Q: What is the target, and where does the binder sit?

A: It is a DUF2505 domain-containing protein from Bowdeniella, possibly a single domain of it. The antibody Fv is modelled on a largely hydrophobic loop and the neighbouring helices and strands. All structures and outcomes here are computed predictions, not laboratory measurements.

Q: The target sequence is: MHFSTSVAYPATTNRVSELWRDESFQQAKARRAGATKADVTIQGESDLTVTIRAEIPANLLPQAARRFVGDTLDVTIVEAWQAPREDVRRSGTLNLDIAGAPVRVRGRMELLPVSDGSCTRTIDGEVKASVPLFSGPIERAAVGAVDDVVEAEKAIAVEFLTAE

The starting Fv is: VH: EVQLQESGTELVKPGASVKISCKASGYISTDVFYHWVKQRPEQGLEWIGYIYLKYGTTKYNEKFKVKATLTADQSSSTAYMQLNSLTSEDSAVYFCKRDDTDGYGMDYWGQGTTLTVSS VL: DIELTQSPSSLSASLGGKVTITCKASQDIDKFVGWYQHKPGKGPRLLIHYASDLQPGIPSRFRGSGSGRDYSFSISNLEGGDIATYYCLQGGKSETFGGGTKLEIK

Predicted structure:
């Protein structure tokens, strides 16, 4: 099931990218998503790859998804950003996988400067569930949660951006 | 339009085995589940199991785990069910059903295969 | 193993009337429930998906509802073509049918 979302940051693309390189930001993001354990790997000099491996309690999932997983989820999220272009735009990809679950997310991302010194991240992606008969309800539940997840990440980003 | 064609009616002796086929036509995909369902006149519908065509992975109702073996051929879009050690309790109509994983919630049913087990 | 208790096992009703069929699960099934119509000599037909979602081409006089362990299915404005056996099904990882409800219209 396809989804599209966007989020605005009150900072430049470069400042937001620096925030994404901050391990304490990524750990705070994982913790607020409910992770009981998170392993964060950040790679690249001008390009940027963030890998988060997290354990999340299944009771935090949408009701529709819970019956397909155990008590704890092993989630892997990879956000891979290309180096900034001459116009400071960045293109990237999103991959989310849950170990042992029939659900995955794939997306394309853009980080776009705005003339007022802010920036916008867009995500165009797809949720796939591979279960008998009921893939649609699971995919709809996951897609319906996307905006809330993105807004929660923005809130943490704003806290870090304004702490100085 | 997807259609499922099952193999024809079977008359067999106790102790024998039978293999029932279910061939899809119309829209062909490997990202689908083929299910088998047993119907006896007085006992309603019973789910036997499925095979996921893409990877050949199976799930069985515990009641049928020894009785039934599910296989498939991706190249012909055909699912198979073998029933072993037949008894009179295996006399029934057997349906195949295909569920697509494209998110539309659509399923497709075969016409049913009548199996009669008699001495 | 998830069990579905479907009630009643048979119904008799008048043309233009309304009937309600219930399906109770042994555990919470999170709306992963379908309702099937089955007529002799034909394959079953899915009417209601995900507890309450009408399949394409199914009249709105067919309705599904419920959550948790308790689900119901109703047919309003009964027609002669509604004579059938109706089944609930729970699904996802494995599947279970309810015992069925034979509907007669007098």
């Amino acid at each position: 099931m396809h989804f599209s979302t966007s989020v605005a940051y009150p900072a430049t693309t470069n400042r937001v990218s620096e925030l994404w390189r901050d391990e304490s930001f990524q750990q705070a993001k994982a913790r607020r998503a409910g992770a009981t354990k998170a392993d964060v790997t950040i790679q690249g000099e001008s390009d940027l790859t963030v890998t988060i491996r997290a354990e999340i309690p299944a009771n935090l999932l949408p009701q529709a998804a819970r019956r397909f997983v155990g008590d704890t989820l092993d989630v892997t999220i990879v956000e891979a950003w290309q180096a900034p272009r001459e116009d400071v735009r960045r293109s990237g990809t999103l991959n989310l996988d849950i170990a042992g679950a029939p659900v995955r997310v794939r997306g394309r991302m853009e980080l776009l400067p705005v003339s007022d010194g802010s920036c916008t991240r867009t995500i165009d992606g797809e949720v796939k569930a591979s279960v008998p008969l009921f893939s649609g309800p699971i995919e709809r539940a996951a897609v319906g949660a996307v905006d809330d997840v993105v807004e929660a990440e923005k809130a943490i980003a704003v806290e870090f951006l304004t702490a100085e | 339009e997807v259609q499922l064609q099952e193999s024809g009616t079977e008359l067999v002796k106790p102790g024998a085995s039978v293999k029932i086929s279910c061939k899809a036509s119309g829209y062909i995909s490997t990202d689908v589940f083929y299910h088998w369902v047993k119907q006896r006149p007085e006992q309603g519908l019973e789910w036997i199991g499925y095979i996921y065509l893409k990877y050949g992975t199976t799930k069985y109702n515990e009641k049928f785990k020894v009785k039934a073996t599910l296989t498939a051929d991706q190249s012909s879009s055909t699912a198979y069910m073998q029933l072993n050690s037949l008894t009179s309790e295996d006399s029934a109509v057997y349906f195949c059903k295909r569920d697509d994983t494209d998110g539309y919630g659509m399923d497709y049913w075969g016409q049913g295969t009548t199996l009669t087990v008699s001495s | 193993d998830i069990e579905l208790t479907q009630s009643p096992s048979s119904l008799s009703a008048s043309l233009g009337g309304k009937v309600t069929i219930t399906c109770k699960a042994s555990q919470d099934i999170d709306k992963f429930v379908g309702w099937y119509q089955h007529k002799p000599g034909k394959g079953p037909r899915l009417l209601i998906h995900y507890a309450s979602d009408l399949q394409p081409g199914i009249p709105s006089r067919f309705r599904g509802s419920g959550s948790g362990r308790d689900y119901s299915f109703s047919i309003s404005n009964l027609e002669g073509g509604d004579i059938a056996t109706y089944y609930c099904l729970q699904g996802g990882k494995s599947e279970t049918f309810g015992g069925g409800t034979k509907l007669e219209i007098k």

How are residues named?

A: H: and L: mark the binder's heavy and light chains, each numbered sequentially. Target residues have no prefix. Each variant is built on and compared with the baseline, the best design so far.

Q: H:Phe33 rests against Ser130, Val131 and Pro132, while L:Asp28 grazes Arg67. Does H:Phe33→Ile + L:Asp28→Ala improve predicted binding?

A: No, it declines sharply, and no reliable pose emerges. Losing the ring against the loop may be responsible, though neither mutation is isolated.

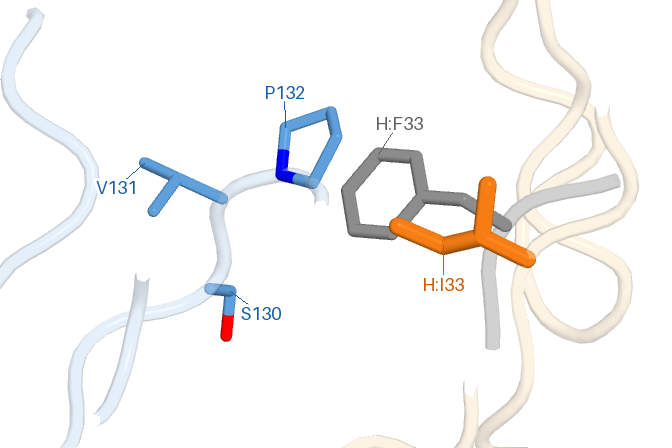
H:Phe33→Ile is overlaid on the earlier pose, with the old side chain gray, the new one orange, and target Ser130, Val131 and Pro132 blue. These views use one predicted model apiece and draw its polar contacts as dashes; some don't hold up in repeat predictions, and the text doesn't count them.

Q: H:Tyr52 and H:Gly105 lightly touch Ser130 and Leu133, respectively. Is H:Tyr52→Asn + H:Gly105→Met a gain, a loss or neutral?

A: A predicted loss. The asparagine has no stable contact. Methionine meets Leu133, Phe134 and Ser135, but L:His49 loses its hold on Leu133, so the added bulk may displace a useful interaction.

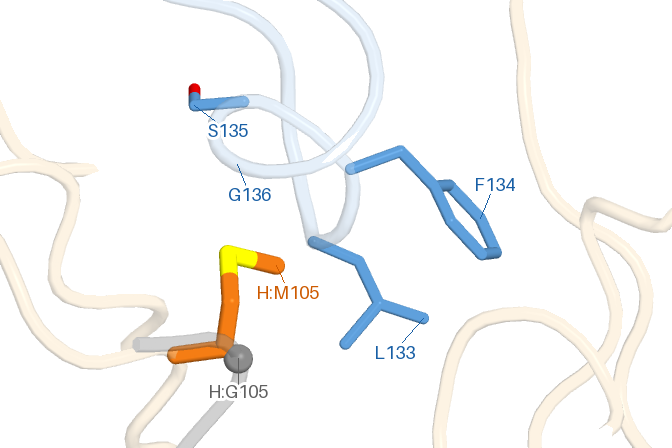
H:Gly105→Met is shown with target Leu133, Phe134 and Ser135.

Q: The L:Ile29 backbone hydrogen-bonds to Arg67. Framework residue L:His49 bonds to the Leu133 backbone and touches Leu133, Phe134 and Pro137. Would L:Ile29→Ala + L:His49→Met help or hurt?

A: It is predicted to hurt. Alanine keeps the backbone bond, and methionine still touches Leu133 and Phe134. However, histidine's hydrogen bond and Pro137 contact disappear, as does the bond from L:Gln90 to Arg67, which may outweigh contacts gained elsewhere.

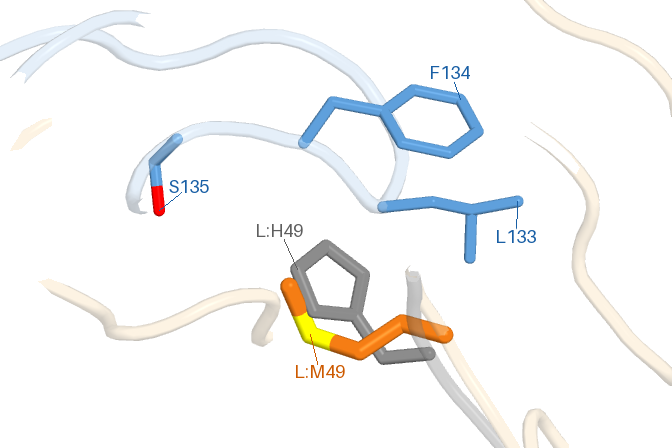
L:His49→Met appears near target Leu133 and Phe134, with the old binder overlaid on the new pose.

Q: L:Phe32 nestles among Ala64, Arg67, Phe68, Phe134 and Ile138, while L:Gly92 skims Phe68, Pro132 and Phe134. Does L:Phe32→Gln + L:Gly92→Phe make a weaker binder?

A: Yes, much weaker in the prediction, with no dependable pose. Polar glutamine probably suits that hydrophobic patch poorly, and a ring replacing glycine may crowd it.

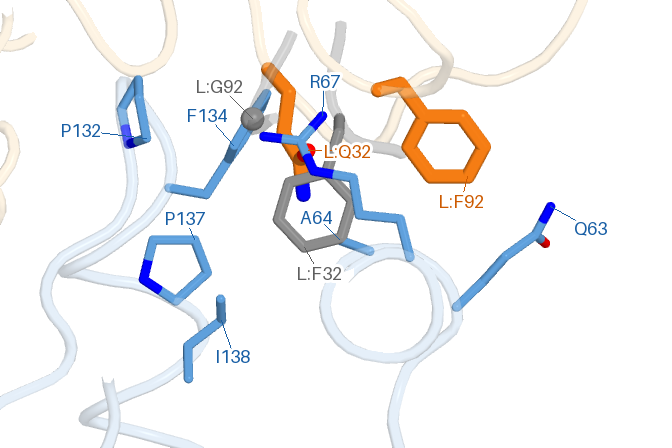
L:Phe32→Gln + L:Gly92→Phe is shown with target Ala64, Arg67, Pro132, Phe134 and Ile138.

Q: H:Thr101 bonds to Lys128 through both backbone and side chain, and L:Phe32 fills that same patch. Does H:Thr101→Tyr + L:Phe32→Ile give the target a stronger partner?

A: No, a far weaker one is predicted, and its placement is uncertain. Isoleucine may be unable to replace a broad, flat ring, or tyrosine may be too large for threonine's place.

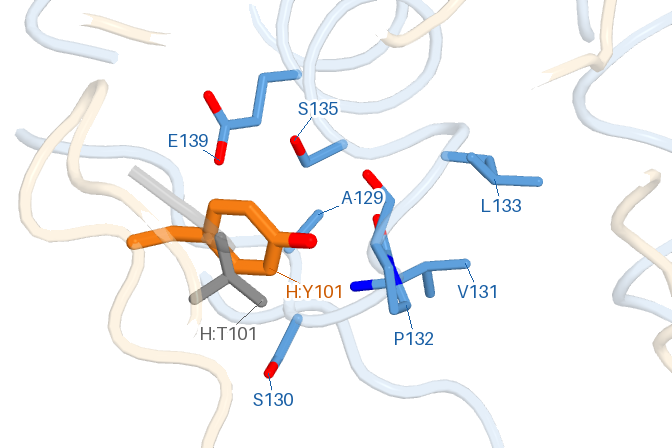
H:Thr101→Tyr is shown along target Ala129 to Leu133.

Q: L:Ile29 has its backbone bond to Arg67, and L:Ser94 has no lasting contact. What is the expected affinity change for L:Ile29→Val + L:Ser94→Thr?

A: An increase is expected, and both mutations enter the baseline. Valine packs against Arg67, threonine makes no steady contact, and neighbouring L:Lys93 gains a bond to the Val69 backbone. These conservative changes may settle CDR-L1 and CDR-L3 against the target, though their shares are unknown.

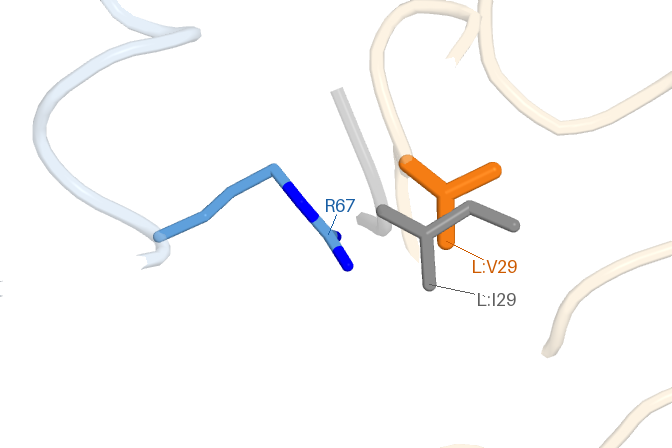
L:Ile29→Val is shown beside target Arg67.

Q: L:Phe32 spans the patch around Phe68 and Phe134, and L:Glu95 just reaches Pro132. Does L:Phe32→Lys + L:Glu95→Thr improve on the new baseline?

A: No, predicted binding falls steeply, leaving no trustworthy pose. Burying a charge near Arg67 is probably costly. Every replacement of L:Phe32 accompanies a large drop, suggesting that the ring matters.

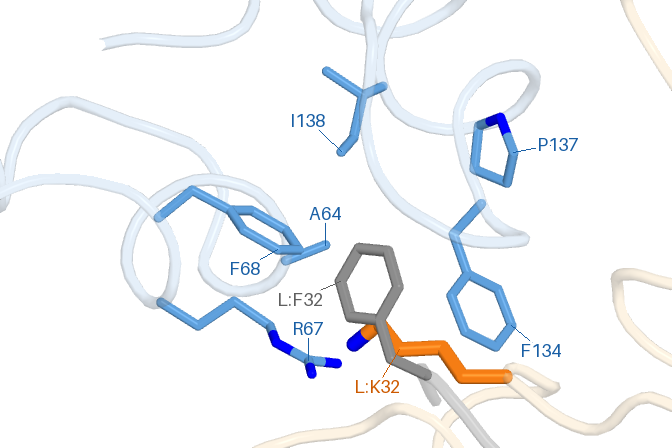
L:Phe32→Lys is shown among target Ala64, Arg67, Phe68, Phe134 and Ile138.

Q: H:His35 touches Pro132, while L:Asp30 lies against Ala64 and bonds to its backbone. Is H:His35→Phe + L:Asp30→Ile a gain, a loss or neutral?

A: A large predicted loss. Phenylalanine contacts Pro132 and Leu133, and isoleucine contacts Gln63 and Ala64. But the bonds to Ala64 and Val69 vanish, and L:Phe32 leaves Ile138. Extra hydrophobic surface apparently cannot compensate.

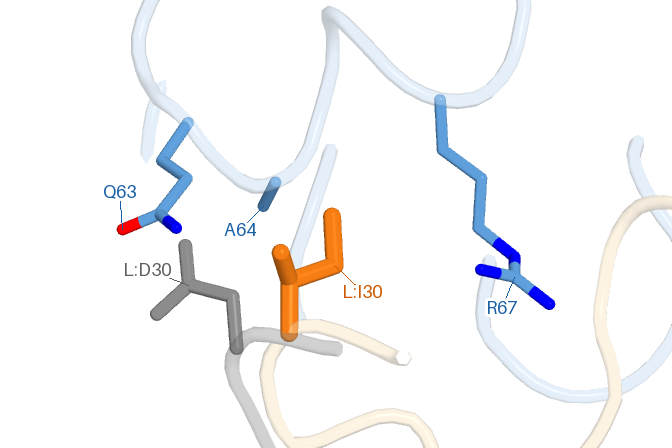
L:Asp30→Ile is shown with target Gln63, Ala64 and Arg67.

Q: L:His49 bonds to the Leu133 backbone and shares Pro137 with L:Tyr50. Would L:His49→Asp + L:Tyr50→Trp help or hurt?

A: It hurts modelled binding. Tryptophan keeps Pro137 and reaches Ala64, but aspartate touches only Phe134. As with methionine, losing histidine's hydrogen bond and packing is a plausible cause.

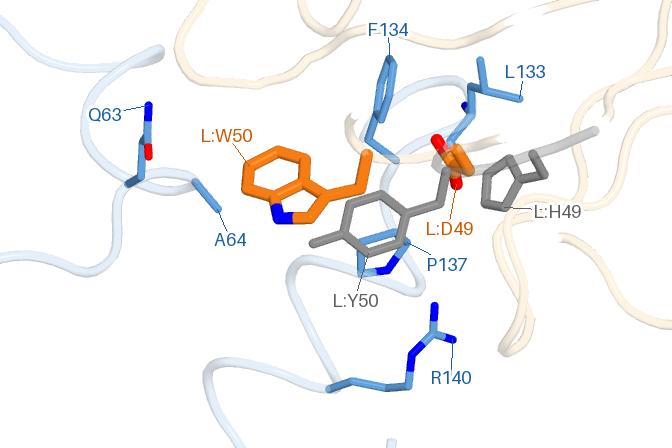
L:His49→Asp + L:Tyr50→Trp is shown with target Ala64, Leu133, Phe134 and Pro137.

Q: H:Thr101 bonds to Lys128 and touches Ser130, while L:Gly92 brushes Arg67, Phe68 and Pro132. Does H:Thr101→Tyr + L:Gly92→Leu weaken binding?

A: Yes, greatly, by prediction, and no convincing pose remains. L:Phe32 is intact here, so at least one of these two positions seems intolerant of bulk.

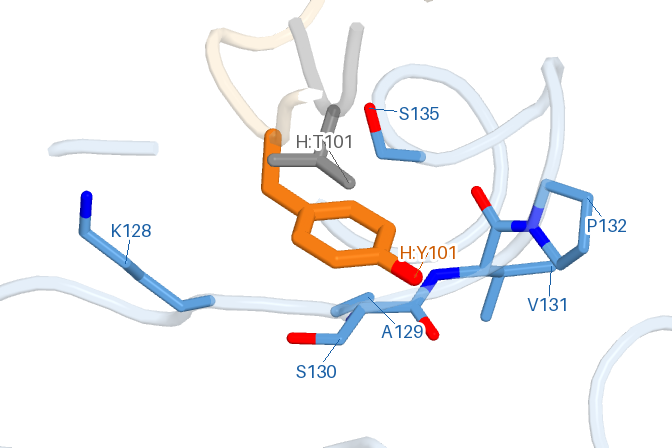
H:Thr101→Tyr is shown with target Lys128 to Pro132 and Ser135.

Q: H:Phe33 covers Ser130, Val131 and Pro132. L:Lys93 lies along Arg67, Phe68 and Val69, bonding to the Val69 backbone. Does H:Phe33→Tyr + L:Lys93→Phe make a stronger partner?

A: Yes, a stronger one is predicted, and both mutations join the baseline. Tyrosine stays against Ser130 and Pro132 and adds a bond to the Ser130 backbone. Phenylalanine gives up the Val69 bond but meets Phe68, Pro102, Val131 and Pro132, a nonpolar cluster that should suit a ring. CDR-H3 also rearranges its bonds to the loop. Either mutation, or both, could explain the gain.

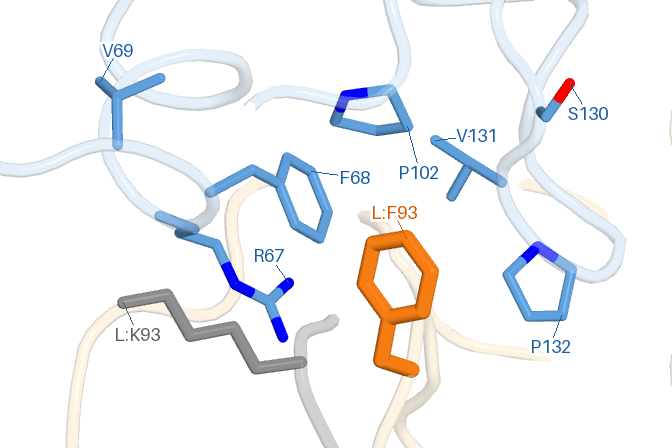
L:Lys93→Phe is shown with target Phe68, Val69, Pro102, Val131 and Pro132.

Q: H:Met106 grazes Leu133, and L:Gln55 has no persistent contact. What affinity change is expected for H:Met106→Ile + L:Gln55→Leu?

A: A predicted decrease. The contacts are essentially unchanged and do not explain it.

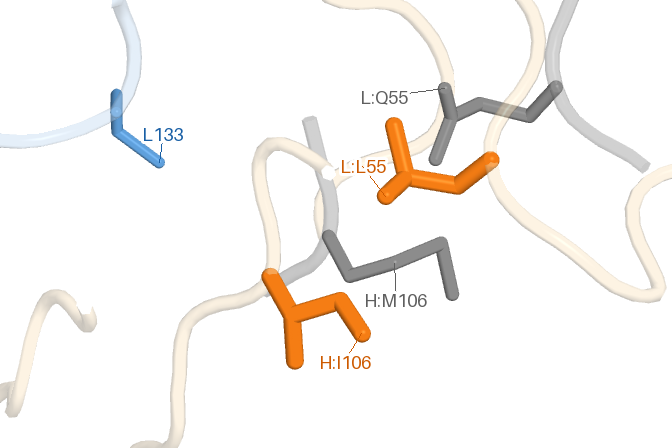
H:Met106→Ile + L:Gln55→Leu is shown with target Leu133.

Q: H:Asp107 skims Leu133, and L:Tyr50 leans on Pro137. Does H:Asp107→Asn + L:Tyr50→His improve binding?

A: No, computed binding declines. Both contacts persist, so the reason is unclear.

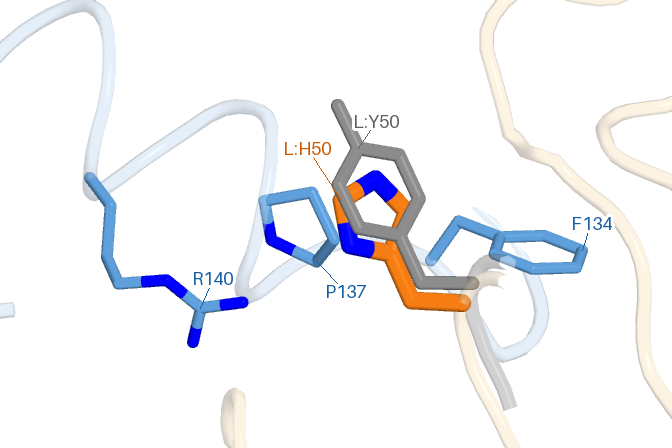
L:Tyr50→His is shown with target Phe134, Pro137 and Arg140.

Q: H:Thr101 now bonds to Lys128 and Ser135 and touches Ser130, while L:Asp53 only brushes Arg140. Is H:Thr101→Ala + L:Asp53→Gly a gain, a loss or neutral?

A: A predicted loss. Alanine keeps only the backbone bond to Ser135, and glycine has no stable contact. Together with the tyrosine variants, this suggests that threonine's compact shape and hydroxyl suit the space beside Lys128.

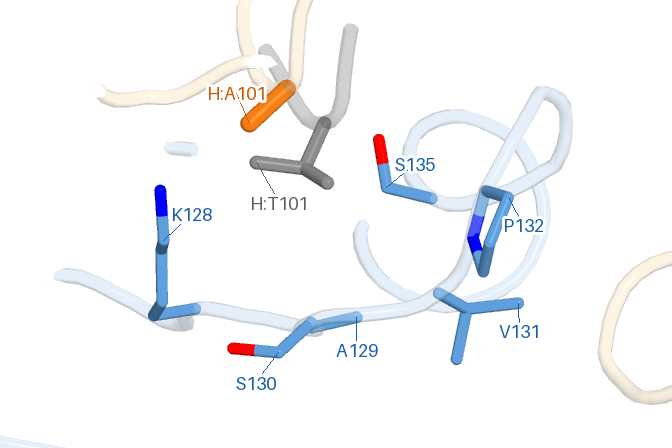
H:Thr101→Ala is shown with target Lys128, Ser130 and Ser135.

Q: H:Tyr33 bonds to Ser130 and covers it and Pro132, while L:Gly34 just reaches Phe134. Would H:Tyr33→Val + L:Gly34→Pro help or hurt?

A: It is predicted to hurt. Proline contacts Leu133 and Phe134, but valine retains only Pro132, and H:Asp31 also loses its bond to Ser130. As with isoleucine at H:33, the missing ring may matter, although proline could also strain the light-chain backbone.

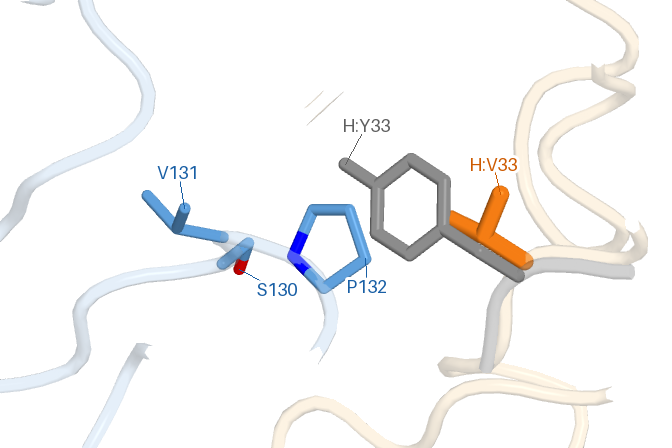
H:Tyr33→Val is shown with target Ser130, Val131 and Pro132.

Q: Which design is best overall?

A: The one carrying H:Phe33→Tyr + L:Ile29→Val + L:Lys93→Phe + L:Ser94→Thr. Its predicted binding is far better than the starting design's, with moderate confidence in the interface.

Its sequence is: VH: EVQLQESGTELVKPGASVKISCKASGYISTDVYYHWVKQRPEQGLEWIGYIYLKYGTTKYNEKFKVKATLTADQSSSTAYMQLNSLTSEDSAVYFCKRDDTDGYGMDYWGQGTTLTVSS VL: DIELTQSPSSLSASLGGKVTITCKASQDVDKFVGWYQHKPGKGPRLLIHYASDLQPGIPSRFRGSGSGRDYSFSISNLEGGDIATYYCLQGGFTETFGGGTKLEIK

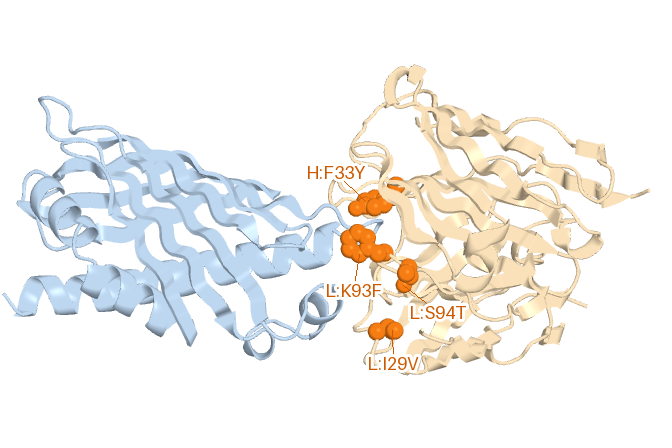
The final complex shows the target in pale blue and the binder in pale orange, with side chains that differ from the start as orange spheres.

Q: What does this target want from a binder?

A: The predictions favor aromatic rings on its hydrophobic surface: L:Phe32 among Phe68, Phe134 and Ile138, L:Phe93 by Pro102 and Val131, H:Tyr33 over Ser130 and Pro132, and L:Tyr50 on Pro137. Around them, they favor hydrogen bonds from H:Thr101 to Lys128, L:His49 to Leu133, L:Asp30 to Ala64, and L:Gln90 and the nearby light-chain backbone to Arg67.

They disfavor removing the rings at L:32 and H:33, enlarging L:Gly92, H:Thr101 or H:Gly105, and replacing the polar side chains at L:30 and L:49 with hydrophobic ones. Because the mutations come in pairs, each single-position preference remains an inference.